# Substitutions in a minibinder against SecB

The target is preprotein translocase subunit SecB from Faecalicatena contorta.

Target sequence: MGMHLQEYRVTGLTLINEADTSDNNQIKLTYQYKIFDNTASNCKIEAAVILAFSEEEKQDDKSFFVKIVMTGVFSHEDLDEDTLRKHGAKELLPLLRSHIATAMASIGMDSVIIPITRISEFNGSW

Starting binder sequence: SYSPEEYERTKEEMLASVRAKAKTPDEVNDAVNDFRREKGDYSASMIAVGLEVMEEVMFEIMDANQ

Co-folded model of the target and the binder:
């Protein structure tokens, strides 16, 4: 596959935590991705994770909203868009997951996100 | 938090549910959140499983549509 990740950056970070963090609020997960600036030799892929309350129209709580956007710049050798989207997203998703864990810790929500690659270290019973 | 065994079992259950429901990458989001709602589990461990399942199923759908 003639496709290489040249660089990536977190290009969007919104952290709003003004709501009560009680068990009464349900957090909805949304993952999105798109390709843009696609040429014969380059493209960009944007991946985003959004955490928000599923009942966002309720007016009795402070808002909770977390959005993390990561953009990867890729070189390629005239690959079709579906191939670029698929393989580019595979490069970005694991990186985005690690950034989600860090961002959630930054706003004091340690109970929400745990690094997936460290599950065996958490349990200690292996 | 989940034990390693609980994590893998939950992931397998969610994969089966999401694969049965979602035909497009956009539908994967809804299917994962439906599974979490049906289980009533919004813990950090379930969120971690959800992100991993979203990644895996979205790529499977894209592979099948090529």
């Amino acid at each position: 596959m003639g496709m290489h990740l040249q660089e990536y950056r977190v290009t969007g970070l919104t952290l709003i935590n003004e709501a009560d963090t009680s068990d009464n609020n349900q957090i909805k997960l949304t993952y999105q991705y798109k390709i843009f600036d696609n040429t014969a030799s380059n493209c960009k892929i944007e991946a985003a994770v959004i955490l928000a309350f599923s009942e966002e129209e309720k007016q009795d709580d402070k808002s909770f909203f977390v959005k993390i956007v990561m953009t990867g710049v890729f070189s390629h050798e005239d690959l079709d868009e579906d191939t670029l989207r698929k393989h580019g997203a595979k490069e970005l998703l694991p990186l985005l997951r690690s950034h989600i864990a860090t961002a959630m810790a930054s706003i004091g929500m340690d109970s929400v996100i745990i690094p997936i690659t460290r599950i065996s270290e958490f349990n200690g019973s292996w | 938090s989940y034990s390693p065994e609980e994590y893998e079992r939950t992931k397998e259950e969610m994969l089966a549910s999401v694969r049965a429901k979602a035909k497009t990458p956009d539908e994967v989001n809804d299917a994962v959140n439906d599974f979490r709602r049906e289980k009533g589990d919004y813990s950090a461990s379930m969120i971690a499983v959800g992100l991993e399942v979203m990644e895996e199923v979205m790529f499977e759908i894209m592979d099948a549509n090529q």

All structures and effects described here come from computation, and none was measured experimentally.

## Step 1: Asn33Thr

Asn33Thr, in the binder's second helix, is disfavored by the calculation. The asparagine lies against target Lys28 and hydrogen-bonds to the backbone of target Leu29. Threonine is shorter and may not reach that backbone, though the variant cannot be docked reliably enough to tell.

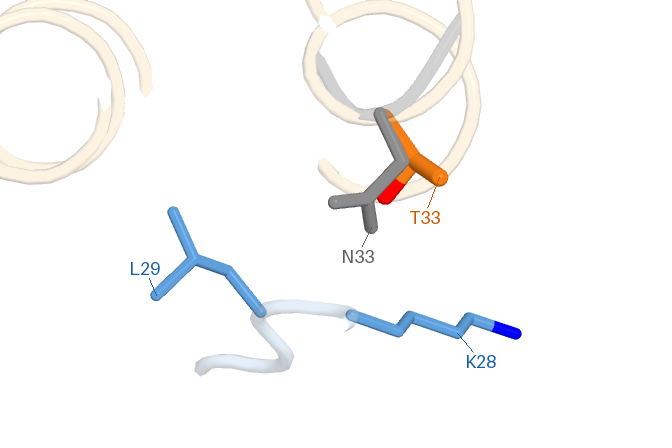
Asn33Thr overlaid on the earlier pose near target Lys28 and Leu29, with the old side chain gray, the new one orange and target residues blue. In every panel, a dashed line is a polar contact in that particular model; only those that persist from model to model count as bonds in the text.

## Step 2: Asn33Arg

With Asn33Arg, predicted affinity decreases relative to the starting design. The binding mode is uncertain, but a long, positive side chain is plausibly a poor replacement for a compact amide beside target Lys28.

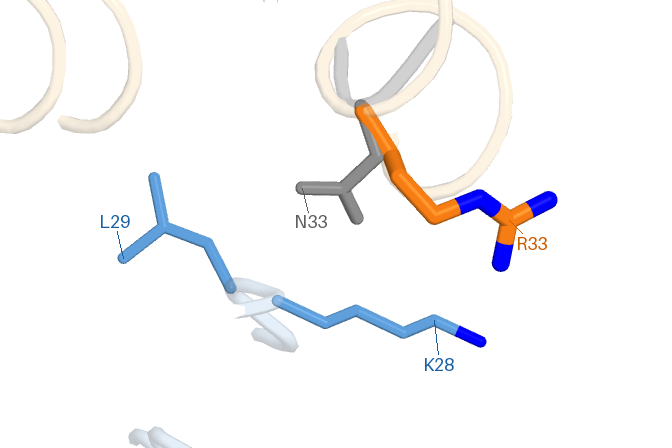
Asn33Arg overlaid on the earlier pose, with target Lys28 and Leu29.

## Step 3: Asn33Gln

Asn33Gln comes out behind in the prediction, again without a dependable placement. Glutamine keeps the amide and adds one methylene, which suggests that the bond to the target backbone depends on length as well as chemistry. The starting design remains the current lead.

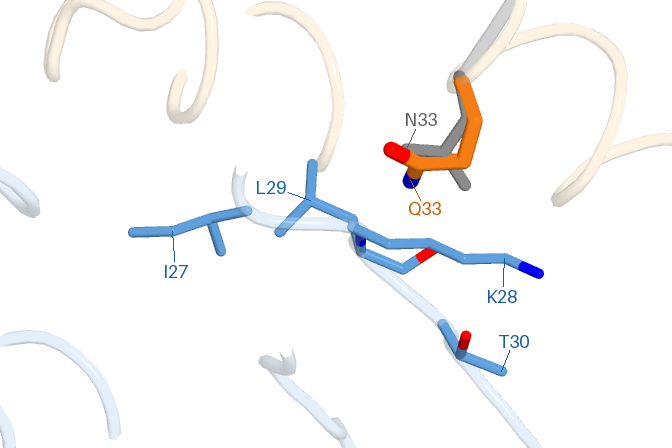
Asn33Gln overlaid on the earlier pose, with target Ile27 through Thr30.

## Step 4: Phe59Met

Phe59Met, in the binder's third helix, leaves the prediction about level. The phenylalanine covers Ala89, Lys90 and Leu93 on a target helix. Methionine is also hydrophobic, but its position is too uncertain to show whether it does the same job. Phe59 stays.

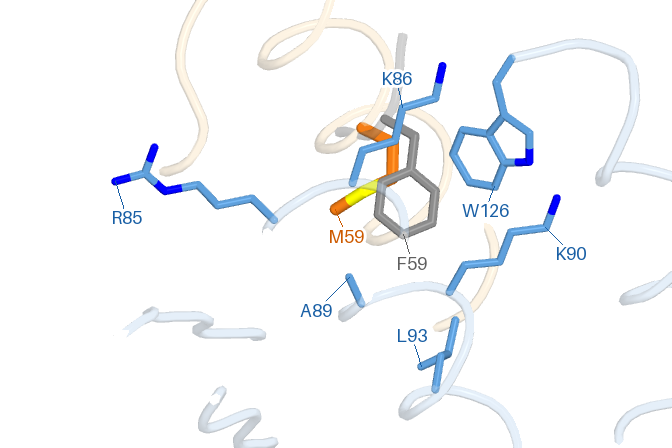
Phe59Met with nearby target residues, including Ala89, Lys90 and Leu93.

## Step 5: Arg36Met

The modelled interface improves with Arg36Met, in the second helix. Arginine hydrogen-bonds to the backbone of target Ile27 and rests on target Leu29, whereas methionine only grazes Ile27. Meanwhile, binder Arg37 gains contact with target Gln26, and binder Tyr42 with target Ile27. The benefit may come from these neighbors settling in, or from removing a charge beside hydrophobic side chains. This variant becomes the current lead.

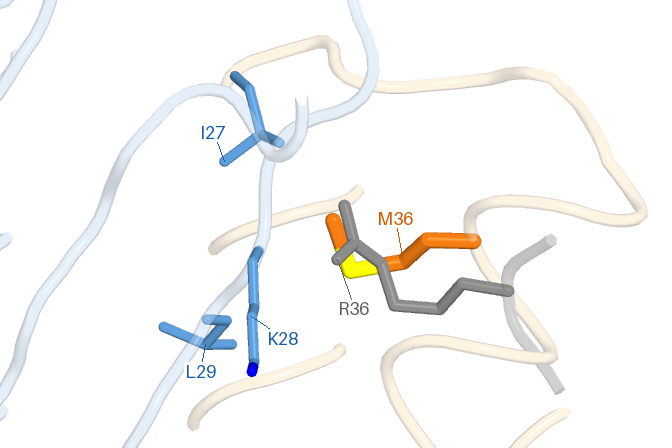
Arg36Met with target Ile27, Lys28 and Leu29.

## Step 6: Asn29Trp

Asn29Trp, also in the second helix, has an essentially neutral predicted effect. Asparagine touches target Thr30 and hydrogen-bonds to the backbone of target Tyr31. Tryptophan gives up that bond and spreads across target Leu29, Thr30 and Tyr31. Binder Ala44 picks up target Met104, while binder Met58 loses target Tyr31. Gains and losses seem to cancel, and the substitution is not kept.

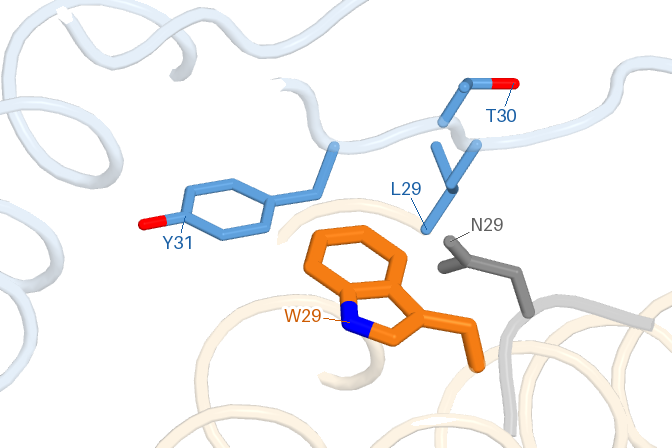
Asn29Trp with target Leu29, Thr30 and Tyr31.

## Step 7: Asn29Pro

Predicted affinity increases with Asn29Pro. The hydrogen bond to target Tyr31 disappears and proline merely brushes target Leu29, while the binder's terminal Gln66 reaches target Lys86. The local contacts do not explain the gain; proline's rigidity may subtly reshape the helix. Pro29 joins Met36 in the current lead.

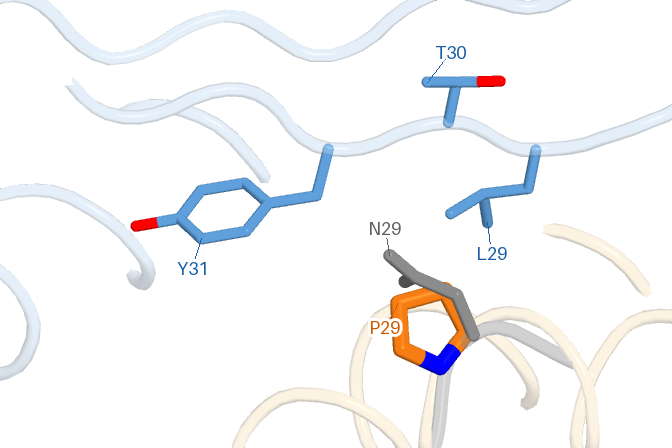
Asn29Pro with target Leu29, Thr30 and Tyr31.

## Step 8: Pro29Asp

The modelled interface deteriorates sharply with Pro29Asp. Slight contact with target Leu29 gives way to equally slight contact with target Tyr31. Binder Glu52 gains a salt bridge to target Arg97, but binder Ala44 loses target Met109, binder Met54 loses target Tyr31, and binder Asp63 loses its salt bridge to target Lys90. Since asparagine, tryptophan and proline all fare better, an unpartnered negative charge beside the target strand is a likely cause.

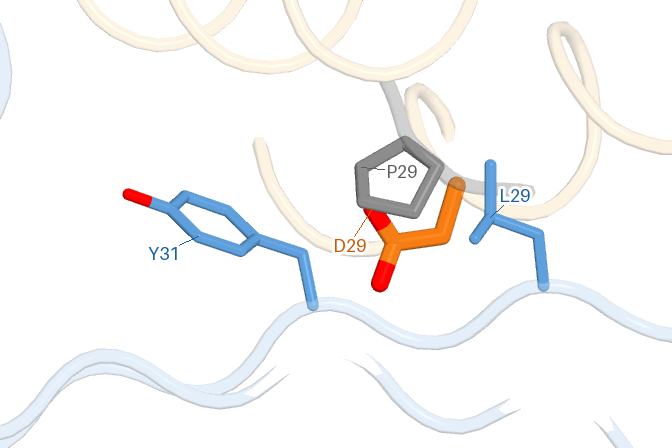
Pro29Asp with target Leu29 and Tyr31.

## Step 9: Pro25Glu

Pro25Glu, early in the second helix, is favored by the calculation. Proline has no persistent contact with the target, whereas glutamate forms a salt bridge with target Arg85. The new charge pair apparently outweighs two losses at target Lys86: the salt bridge from binder Asp63 and the contact from binder Gln66. The current lead now carries Pro25Glu/Asn29Pro/Arg36Met.

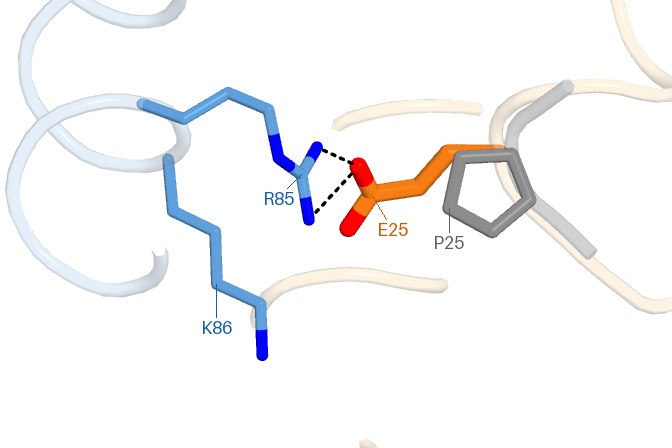
Pro25Glu with target Arg85 and Lys86.

## Step 10: Gly50Ala

Gly50Ala, in the third helix, makes no appreciable difference to the prediction. Both residues sit at the very edge of contact with target Leu29, so the added methyl group seems to fit without burying much. Glycine is retained.

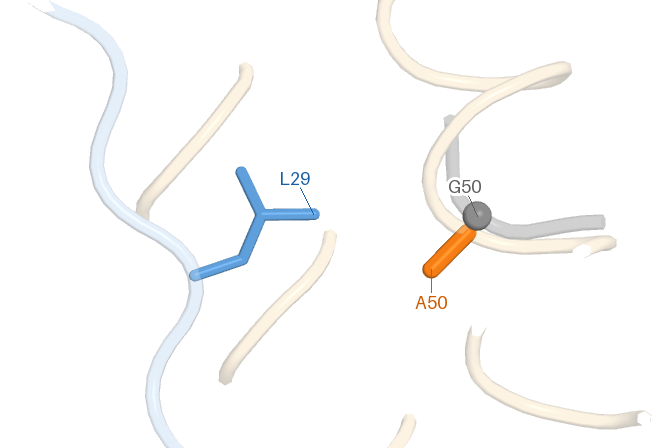
Gly50Ala with target Leu29.

## Step 11: Leu51Asp

Predicted affinity decreases steeply with Leu51Asp. This third-helix leucine nestles among target Leu29, Ile100 and Arg97. The variant has no trustworthy docked position, but burying a carboxylate in this largely hydrophobic site would be costly, even with an arginine nearby.

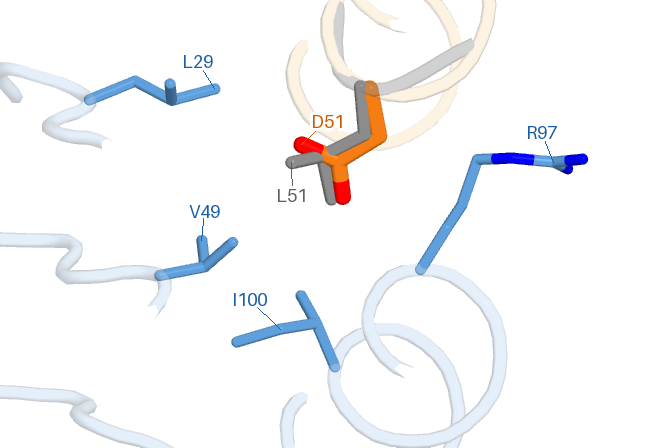
Leu51Asp overlaid on the earlier pose, with target Leu29, Val49, Arg97 and Ile100.

## Step 12: Met54Phe

Met54Phe, in the third helix, comes out roughly even with the current lead. Phenylalanine keeps methionine's contacts with target Leu29 and Tyr31 and adds target Leu93, while binder Asn65 gains a backbone hydrogen bond to target Lys86. The site appears to accept either hydrophobic side chain, and Met54 stays.

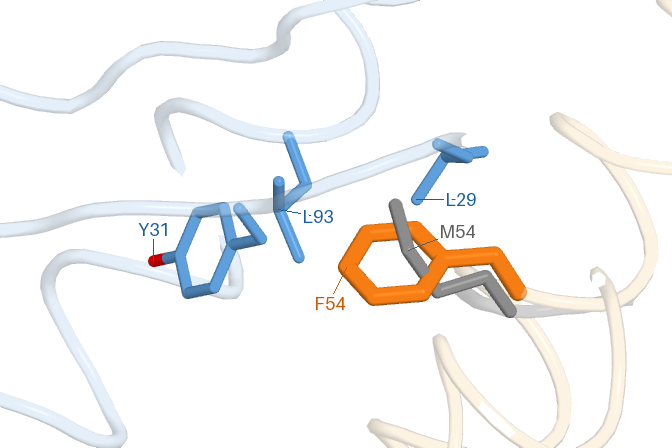
Met54Phe with target Leu29, Tyr31 and Leu93.

## Step 13: Met62Leu

The predicted effect of Met62Leu, late in the third helix, is negative. Methionine lies against both target Lys86 and Lys90, while leucine reaches only Lys86. A longer, unbranched side chain probably spans the hydrocarbon portions of the two lysines more easily.

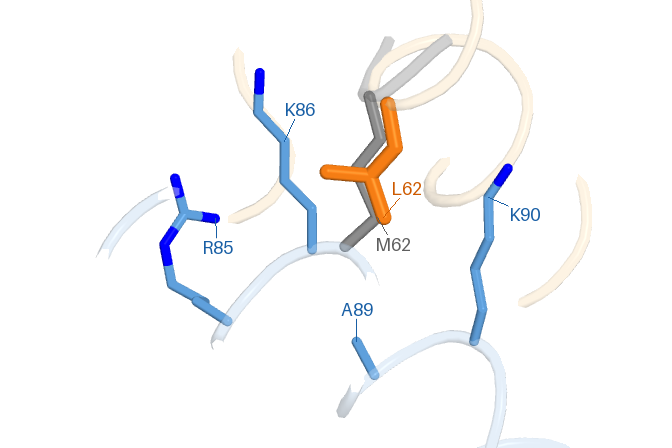
Met62Leu with target Arg85, Lys86, Ala89 and Lys90.

## Step 14: Phe59Trp

Phe59Trp comes out behind the current lead in the prediction. Phenylalanine contacts target Ala89, Lys90, Leu93 and Pro94; tryptophan keeps only Lys90 and adds Glu91. Binder Met62 gains target His87, but the salt bridge from binder Glu25 to target Arg85 breaks, and binder Arg37 and Ala44 lose target Gln26 and Asp110, respectively. The indole seems too large for this hydrophobic patch, consistent with the more neutral result for methionine.

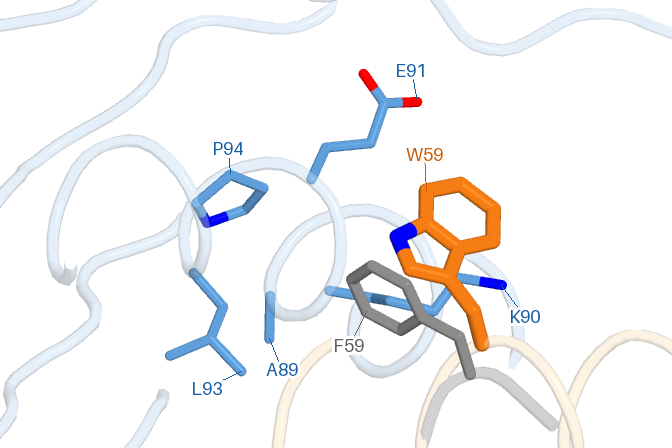
Phe59Trp with target Ala89, Lys90, Glu91, Leu93 and Pro94.

## Step 15: Leu51Trp

The calculation disfavors Leu51Trp. Tryptophan retains leucine's contacts with target Leu29, Arg97 and Ile100 and adds target Val49 and Ile50, but the binder moves on the target. Binder Met36 gains target Leu29 as binder Met54 loses target Tyr31. Taken with the aspartate result, this suggests a site that limits size as well as charge.

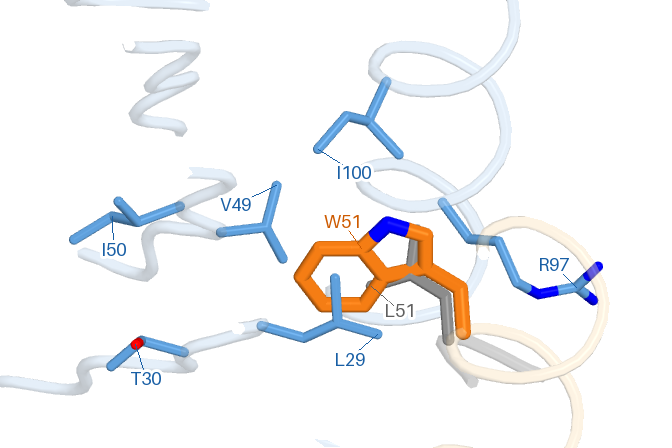
Leu51Trp with target residues including Leu29, Val49, Ile50, Arg97 and Ile100.

## Step 16: Asn33Tyr

With Asn33Tyr, the modelled interface deteriorates. Tyrosine hydrogen-bonds to target Gln26 and Ser54 and lies against target Ile27, Lys28 and Ser54, but gives up asparagine's bond to the target Leu29 backbone. Binder Asp30 gains a salt bridge to target Lys28, and binder Met36 meets target Leu29. However, binder Arg37 loses target Gln26, and binder Met54 loses both target Leu29 and Tyr31. The new interactions apparently do not repay the lost backbone bond and hydrophobic packing.

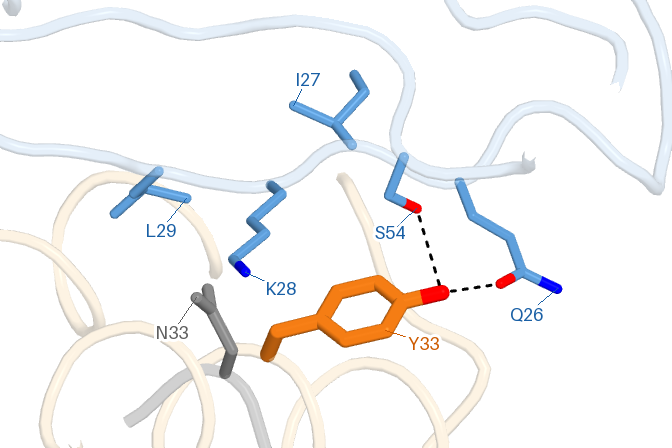
Asn33Tyr with target Gln26 through Leu29 and Ser54.

## Step 17: Glu25Trp

Glu25Trp has a negative predicted effect. The salt bridge to target Arg85 is exchanged for packing against target Lys86 and Ala89. As neither proline nor tryptophan matches glutamate here, charge pairing seems to be what this position contributes.

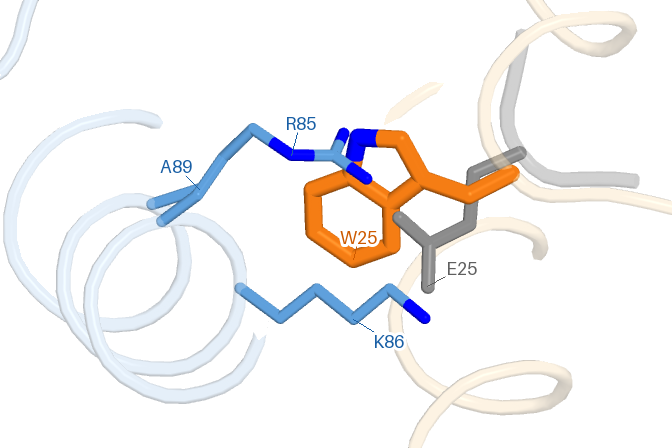
Glu25Trp with target Arg85, Lys86 and Ala89.

## Step 18: Asn33Trp

Asn33Trp falls far behind in the prediction. Tryptophan contacts target Lys28 and Ser54 and hydrogen-bonds to the backbone of target Ile27, abandoning target Leu29. A different backbone bond thus seems no replacement for the original, although the contacts alone do not account for so large a drop.

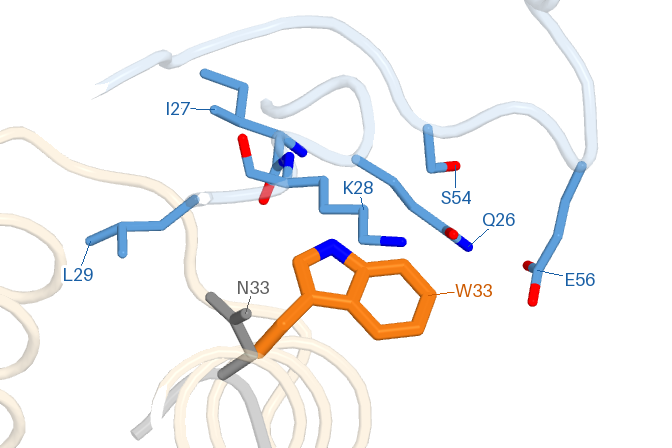
Asn33Trp with target Gln26 through Leu29, Ser54 and Glu56.

## Step 19: Tyr42His

Predicted affinity is about unchanged by Tyr42His, in the loop between the binder's second and third helices. Tyrosine lies along target Asn25, Gln26 and Ile27. Histidine loses Asn25 but adds a hydrogen bond to the Ile27 backbone, apparently an even trade. Tyr42 is retained.

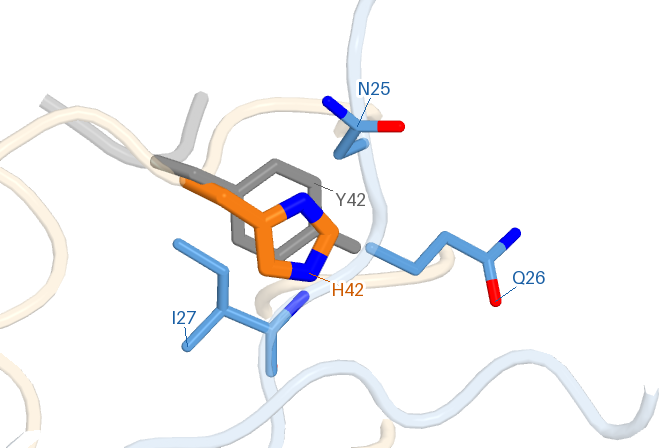
Tyr42His with target Asn25, Gln26 and Ile27.

## The final design

The best design overall is Pro25Glu/Asn29Pro/Arg36Met. It comes out far ahead of the starting design in the prediction, and its interface is modelled with confidence.

Final binder sequence: SYSPEEYERTKEEMLASVRAKAKTEDEVPDAVNDFMREKGDYSASMIAVGLEVMEEVMFEIMDANQ

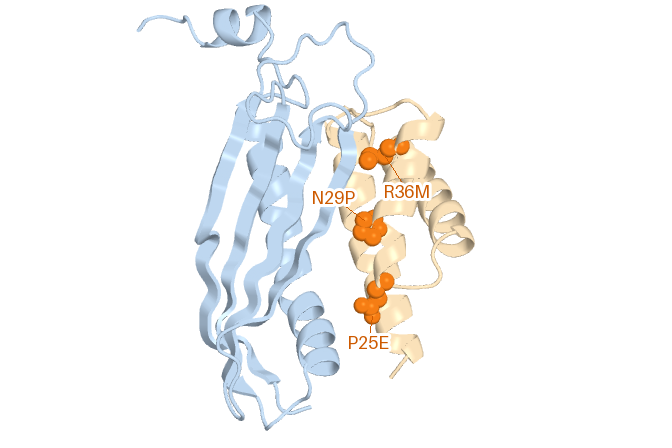
The whole final complex, with the target pale blue, the binder pale orange and the side chains that differ from the start as orange spheres.

## What the predictions favor against SecB

The predictions favor a hydrophobic helix face laid between the target's Ile27–Tyr31 strand and its Lys86–Met104 helical surface. Binder position 51 prefers a medium-sized nonpolar side chain such as leucine, against target Leu29, Arg97 and Ile100. Position 54 accepts methionine or phenylalanine, position 59 suits phenylalanine, and position 62 benefits from methionine's reach. Binder Ile47 and Met58 extend this face, though neither was varied.

Along the target strand, the calculation favors asparagine at binder position 33, bonded to the Leu29 backbone, over every replacement tried. Proline at binder position 29 and methionine at 36 are favored despite little direct contact, and loop position 42 takes tyrosine or histidine.

Acidic residues are favored where they meet a basic partner, as binder Glu25 does with target Arg85. The untested binder Glu55 and Asp63 pair similarly with target Arg97 and Lys90. The predictions argue against aspartate at binder positions 29 and 51, and against tryptophan at 25, 33, 51 and 59. Added contacts tend not to help when they displace those already holding the binder in place.